Q: The target is the flagellar secretion chaperone FliS, from Gammaproteobacteria.

Its sequence is: MAVAPTNAALVMEENVNELTAHQVISLLLNGALERVSQAKACIRDGNEQDKVLLVQKILGIINGLRESLNMEAGGEIAVNLDSLYSYMTERLQTCQEKEEMLALTEVGKLIENVRQGWDGISVANAE

The starting binder is: MSAEEEAEIIYNYLVSKLKKIKKKTSDPKTAKQKIIELKQMKLLIDILQDETPDNPELQKKLKELDKKIDEEIEELKKELQ

Co-folded model of the target and the binder:
């Protein structure tokens, strides 16, 4: 429930009825973080079915973020992000069941770092 | 702001974004970029559906928008073949 200020700020900043690429990426990153938190809760609760679905949704969001990278124009930043997203995908797809909580925790920290850097770029570029 | 209010705001943005994407383009590179953007919009719709499970009117609107986005993706794919 703590995502509210982002949406209101997006509406006022745009002053129009459209989403920017930056806003879309921010929403996807937040959505992935929420799903990581929920998947970890499912592991604690023994809810295997919902955990599997949530992990699949996390992987889908990571793939969408990878597809959005402009490797030719984005330079070193795009290359580094692609490598990081690839690592996240591999970490979740290859971990053993006993390591799932650790893998989700690690991926969640990485997504949070990406989100913080992404939001920081928006503030700087708004000048 | 409630989750439902946020979802309605984002839904309205997605509707407007789809209308702008559907405007005519002559550039094949733009078609590939549009497909990427449409796929991201579908991911956002899925997120909004998960956030608003008890709102059947919004769920219906999100399903219809998702269908329209799929149709546009298929149209753009024809331009790329």
């Amino acid at each position: 429930m703590a995502v509210a200020p982002t949406n209101a700020a997006l509406v006022m900043e745009e002053n129009v009825n459209e989403l920017t690429a930056h806003q879309v990426i921010s929403l996807l990153l937040n959505g992935a973080l929420e799903r990581v938190s929920q998947a970890k809760a499912c592991i604690r609760d023994g809810n295997e079915q919902d955990k599997v679905l949530l992990v699949q949704k996390i992987l889908g969001i990571i793939n969408g973020l990878r597809e959005s990278l402009n490797m030719e124009a984005g330079g070193e930043i795009a290359v580094n992000l692609d490598s990081l997203y690839s690592y996240m995908t591999e970490r979740l797809q290859t971990c053993q069941e006993k390591e799932e909580m650790l893998a989700l925790t690690e991926v969640g920290k990485l997504i949070e770092n990406v989100r913080q850097g992404w939001d920081g770029i928006s503030v700087a570029n708004a000048e | 702001m409630s989750a439902e209010e946020e979802a309605e705001i984002i839904y309205n943005y997605l509707v407007s974004k789809l209308k702008k994407i559907k405007k005519k383009t002559s550039d094949p590179k733009t078609a590939k970029q549009k497909i990427i953007e449409l796929k991201q919009m579908k991911l956002l719709i899925d997120i909004l559906q998960d956030e608003t499970p008890d709102n059947p009117e919004l769920q219906k609107k999100l399903k219809e928008l998702d269908k329209k986005i799929d149709e546009e993706i298929e149209e753009l794919k024809k331009e790329l073949q």

A: All the structures and changes in binding discussed here are computed predictions, with no measurement to confirm them.

Q: What does the binder mutation p.Leu44Lys do?

A: Leu44, on the binder's second helix, rests against the target's Val24, Leu27 and Leu28. With lysine there, the candidate ranks far lower than the start. The model finds no convincing way to dock it, probably because a charge is costly to bury in this hydrophobic patch.

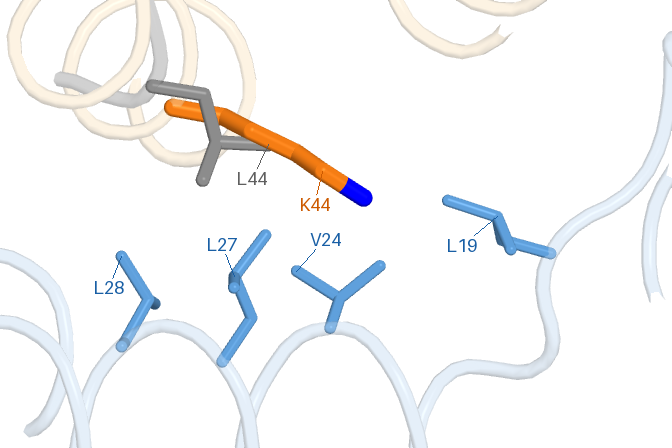
Close-up of p.Leu44Lys, with the old side chain in gray, the new one in orange, and target Leu19, Val24, Leu27 and Leu28 in blue. Only one of the repeated predictions is pictured each time, with dashes for its possible hydrogen bonds; the discussion ignores those that don't recur across predictions.

Q: What about p.Ile10Ser/p.Lys20Val/p.Gln40Met/p.Asp46Glu?

A: On the first helix, Ile10 grazes target Asn7 and Leu27, and Lys20 forms a salt bridge with target Glu18. On the second, Gln40 meets target Val24 and Leu28, and Asp46 pairs with target Arg35 and Lys57. The combination is computed to be strongly unfavorable. The binder shifts: Val20 has no lasting contact, Met40 lies against target Leu28 and Ser68, and Glu46 keeps only the Lys57 bridge. Binder Tyr13 and Leu43 also lose packing. Lost charge pairing may contribute, but no single mutation can be blamed.

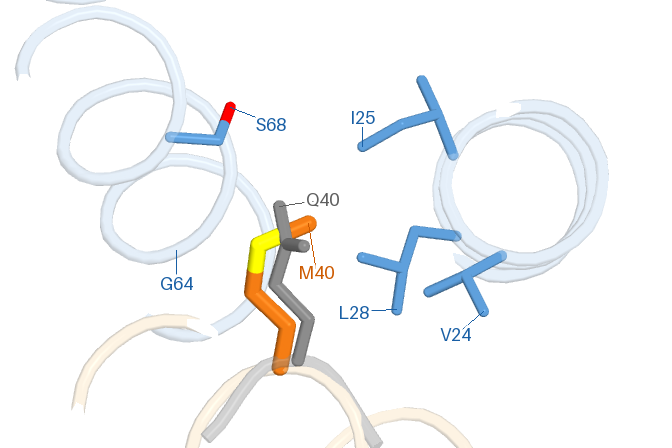
The p.Gln40Met site, with target Val24, Leu28 and Ser68.

Q: And p.Ile10Leu/p.Ser16Tyr/p.Ile36Lys/p.Asp46Trp?

A: Ile10 and Asp46 begin as just described. Ser16, on the first helix, hydrogen-bonds to the backbone of target Asn17, and Ile36, on the second, touches target Ser68. This candidate comes out far behind in the prediction. It has no reliable placement, so added bulk and the loss of Asp46's salt bridges are only possible causes.

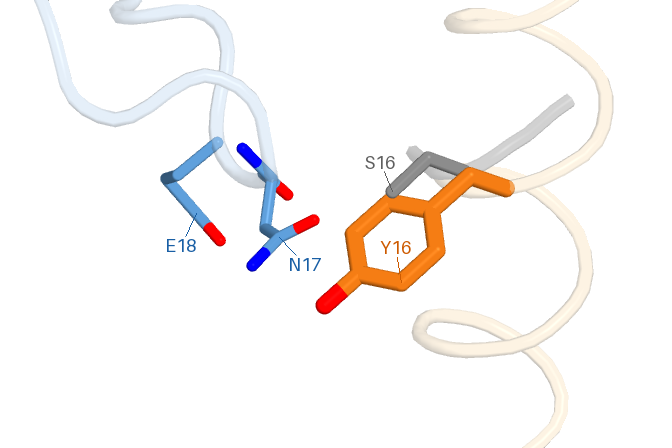
The p.Ser16Tyr site beside target Asn17 and Glu18.

Q: How does p.Leu44Phe fare?

A: It replaces the leucine facing target Val24, Leu27 and Leu28, and the candidate is much less likely to bind, by the model. No dependable complex emerges. Hydrophobicity alone seems insufficient, and the rigid ring may not fit.

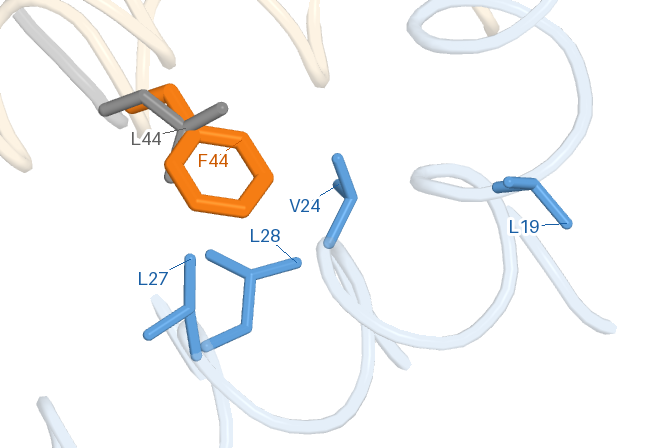
Target Leu19, Val24, Leu27 and Leu28 around p.Leu44Phe.

Q: What happens with p.Glu6Lys?

A: Glu6, on the first helix, has no stable contact with the target. The mutation is predicted to be helpful, so this candidate becomes the parent, the design on which further mutations are made. Lys6 brushes target Leu27, while target Val24 gains contact with binder Tyr13 and loses it with Leu44. Removing a negative charge near the target's rather acidic N-terminal region may be what helps.

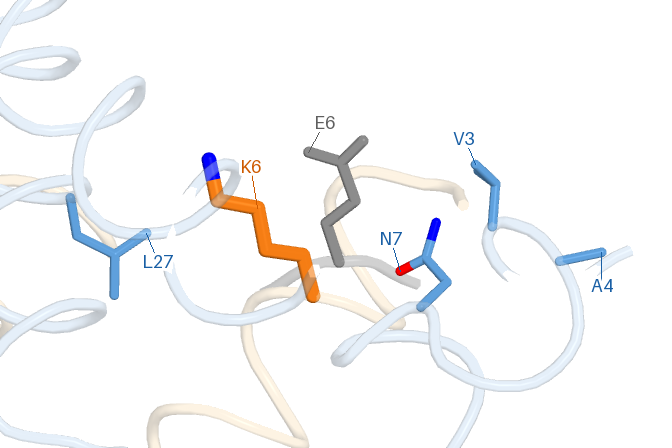
The p.Glu6Lys site, with target Val3, Ala4, Asn7 and Leu27.

Q: And with p.Asp54Gly?

A: Asp54 sits in a binder loop and does not engage the target. The candidate ranks about level with the parent, which stays. Glycine makes no lasting contact either, which probably explains the indifference.

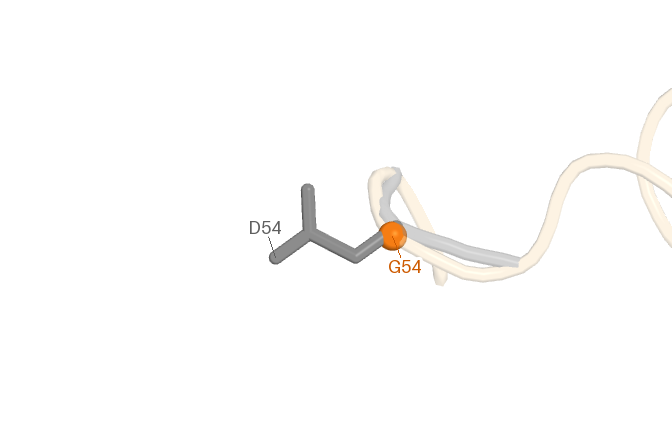
The p.Asp54Gly site, with the old binder laid onto the new pose and no target residue near enough to draw.

Q: What does p.Gln40Tyr do?

A: In the parent, Gln40 lies against target Val24 and Leu28 and hydrogen-bonds to Ser68. Tyrosine is predicted to be very harmful. The model cannot settle on a binding mode, perhaps because the long phenolic side chain needs more room than this site offers.

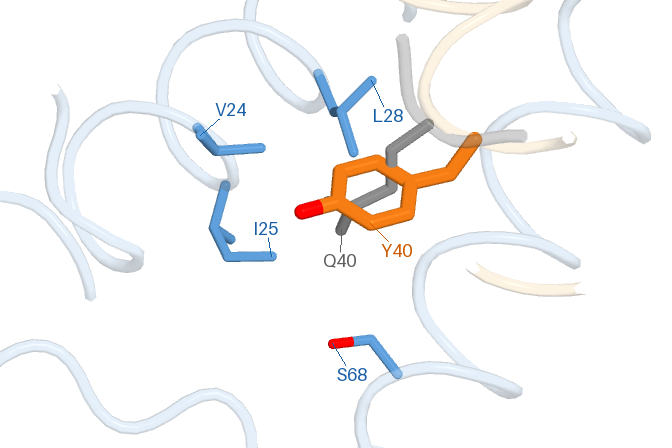
Target Val24, Ile25, Leu28 and Ser68 around p.Gln40Tyr.

Q: How about p.Lys20Ala?

A: Lys20 makes the salt bridge to target Glu18. The candidate ranks lower. Alanine has no steady partner, and although binder Ile9 gains packing against target Val16, that apparently does not make up for the missing charge pair.

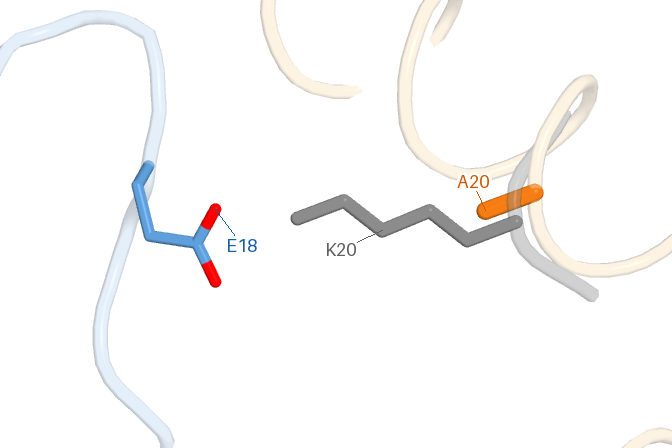
The p.Lys20Ala site opposite target Glu18.

Q: What comes of p.Lys6Asn?

A: Lys6 only skims target Leu27. The swap is predicted to be harmless but no gain, so the parent keeps lysine. Asn6 holds no contact, binder Leu44 regains target Val24, and binder Gln40 loses target Leu28. This suggests that the earlier benefit owes more to removing glutamate than to adding a positive charge.

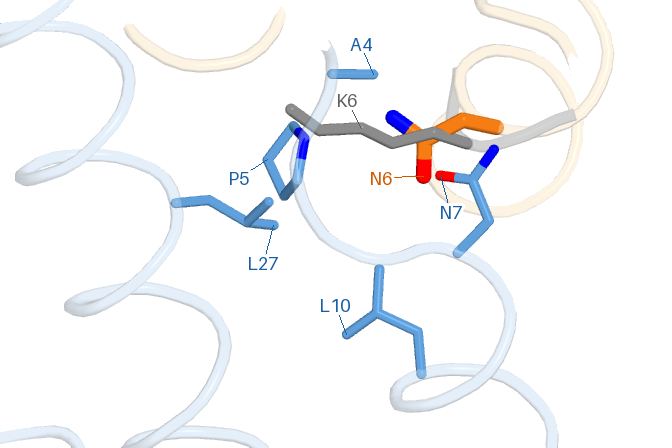
The p.Lys6Asn site, with target Ala4, Pro5, Asn7, Leu10 and Leu27.

Q: And p.Leu43Tyr?

A: Leu43, on the second helix, nestles against target Leu28 and Ile61. The mutation is computed to be highly unfavorable. No trustworthy pose results, plausibly because a larger ring with a polar hydroxyl suits this close, nonpolar contact poorly.

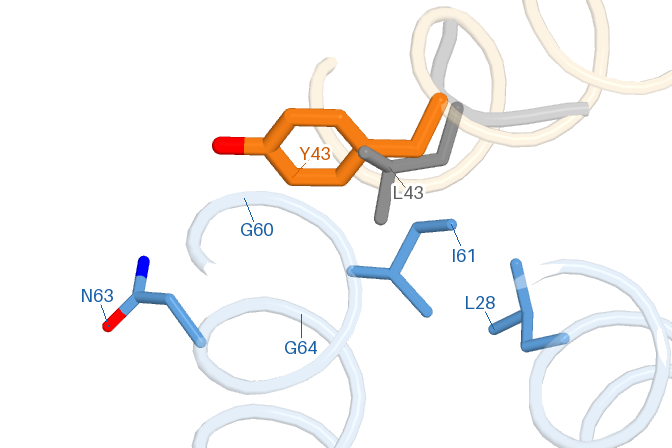
Target Leu28, Gly60, Ile61 and Gly64 around p.Leu43Tyr.

Q: What is the effect of p.Lys39Arg?

A: Lys39, also on the second helix, just reaches target Glu67. The candidate comes out about even in the prediction and is not carried forward. Arg39 does form a salt bridge with Glu67, but such a pair may barely repay the cost of displacing water.

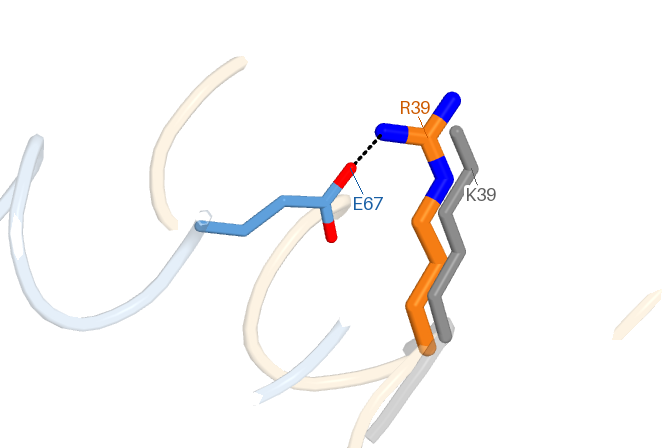
The p.Lys39Arg site beside target Glu67.

Q: How does p.Asp46Gln compare?

A: Asp46 bridges to target Arg35 and Lys57 and also leans on that lysine. By the model, this candidate is less likely to bind. Gln46 keeps the packing without the salt bridges, and a few contacts elsewhere rearrange. The negative charge therefore seems to matter against this basic patch.

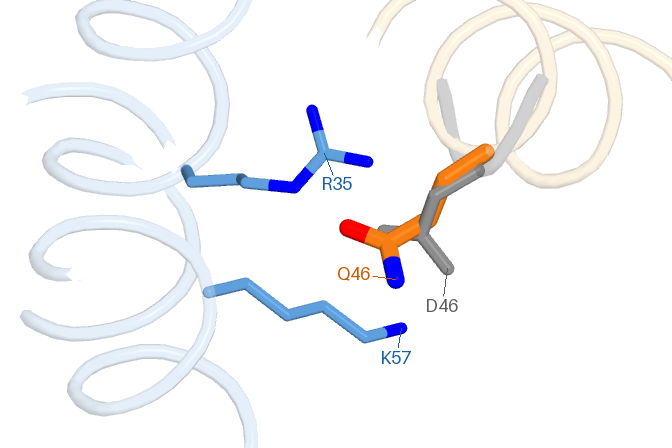
The p.Asp46Gln site facing target Arg35 and Lys57.

Q: What about p.Ile9Phe?

A: Ile9, on the first helix, makes only glancing contact with target Val16. The candidate ranks higher and becomes the parent, carrying Lys6 and Phe9. The ring settles against target Val16 and Leu19, though binder Gln40 loses its contact with target Leu28. The larger side chain likely covers hydrophobic loop surface that isoleucine hardly reaches.

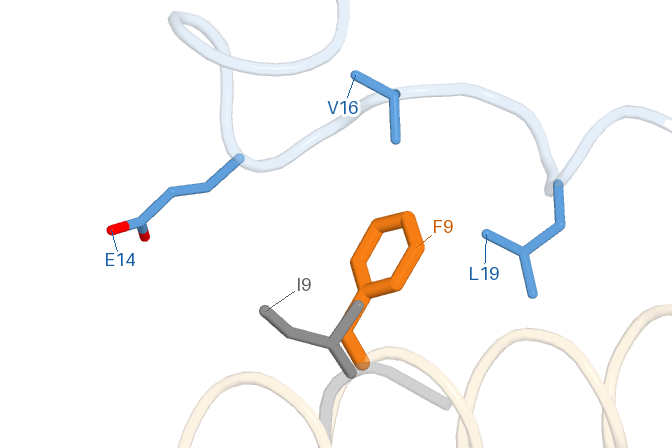
The p.Ile9Phe site, with target Glu14, Val16 and Leu19.

Q: And p.Tyr13Trp/p.Gln40His/p.Leu48Val/p.Glu51Ala?

A: Tyr13, on the first helix, lies against target Glu18, Leu19 and Val24, and Gln40 hydrogen-bonds to target Ser68. Leu48 and Glu51, on the second helix, have no persistent target contact. The set comes out ahead in the prediction, and all four mutations join the parent.

Trp13 keeps tyrosine's packing and adds a hydrogen bond to the backbone of target Leu19. His40 fits against target Leu28 and Gly64, hydrogen-bonding to the glycine's backbone, while Val48 and Ala51 remain unengaged. Binder Ile36 gains target Ser68, and binder Ile10 loses target Leu27. The new backbone bonds are a plausible explanation, but the mutations' individual contributions cannot be separated.

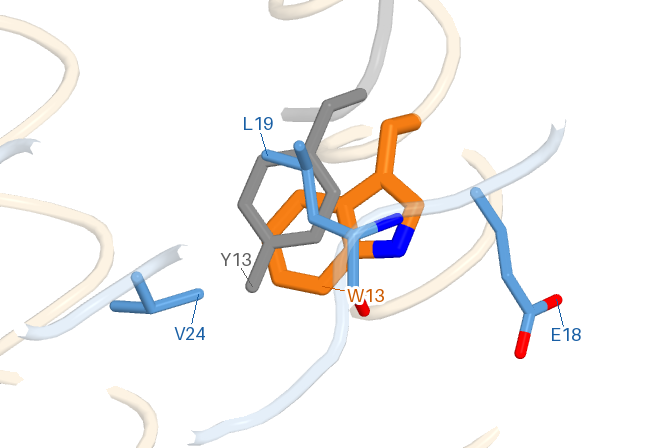
Target Glu18, Leu19 and Val24 around p.Tyr13Trp.

Q: What does p.Leu44Glu do?

A: Leu44 now rests on target Leu27. With glutamate, the candidate ranks far below the parent and has no credible docked structure. Taken with lysine and phenylalanine, this suggests that the site needs both nonpolar character and something like leucine's shape.

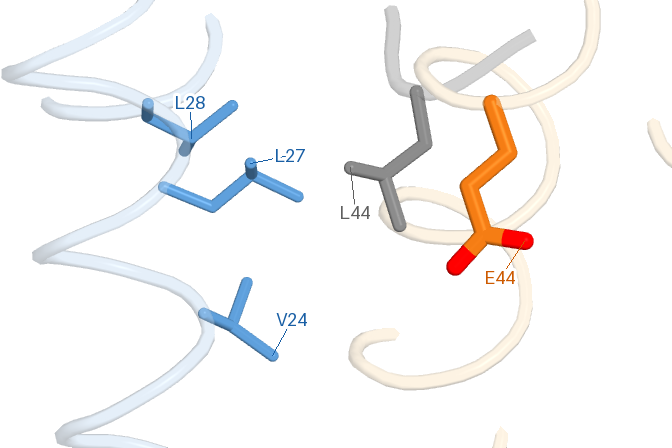
The p.Leu44Glu site, with target Val24, Leu27 and Leu28.

Q: How about p.Asp50Trp?

A: Asp50, on the second helix, forms salt bridges with target Arg35 and Lys57. The mutation is predicted to be severely harmful. Trp50 hydrogen-bonds to target Gln38 and lies against Gln38, Leu54 and Lys57, but these contacts apparently cannot replace the charge pairing.

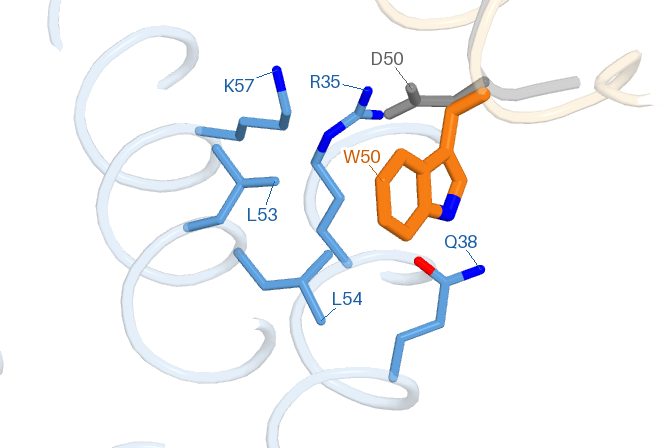
Target Arg35, Gln38, Leu54 and Lys57 around p.Asp50Trp.

Q: Which design ranks highest overall?

A: The one carrying p.Glu6Lys/p.Ile9Phe/p.Tyr13Trp/p.Gln40His/p.Leu48Val/p.Glu51Ala. By the model, it is far more likely to bind than the start, and its interface is predicted with confidence.

Its sequence is: MSAEEKAEFIYNWLVSKLKKIKKKTSDPKTAKQKIIELKHMKLLIDIVQDATPDNPELQKKLKELDKKIDEEIEELKKELQ

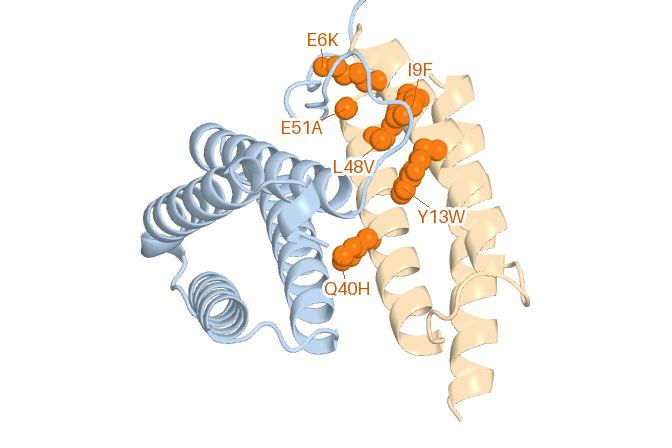
The whole final complex, with the target in pale blue, the binder in pale orange, and side chains that differ from the start as orange spheres.

Q: What does this target want from a binder?

A: On the binder's second helix, the predictions favor an aliphatic core: Leu43 and Leu44, alongside Ile47, covering the target surface around Leu27, Leu28 and Ile61. Beside it they favor aspartates at 46 and 50, facing target Arg35 and Lys57. Position 40 accommodates a medium-sized hydrogen-bonding residue, either glutamine or histidine, though histidine appears only in combination.

On the first helix, they favor aromatic residues at 9 and 13 against the target loop around Val16 and Leu19, lysine at 20 to pair with target Glu18, and lysine or asparagine over glutamate at 6.

They argue against a charge or a phenyl ring at 44, tyrosine at 40 or 43, and giving up the salt bridges at 20, 46 or 50, even in exchange for new packing.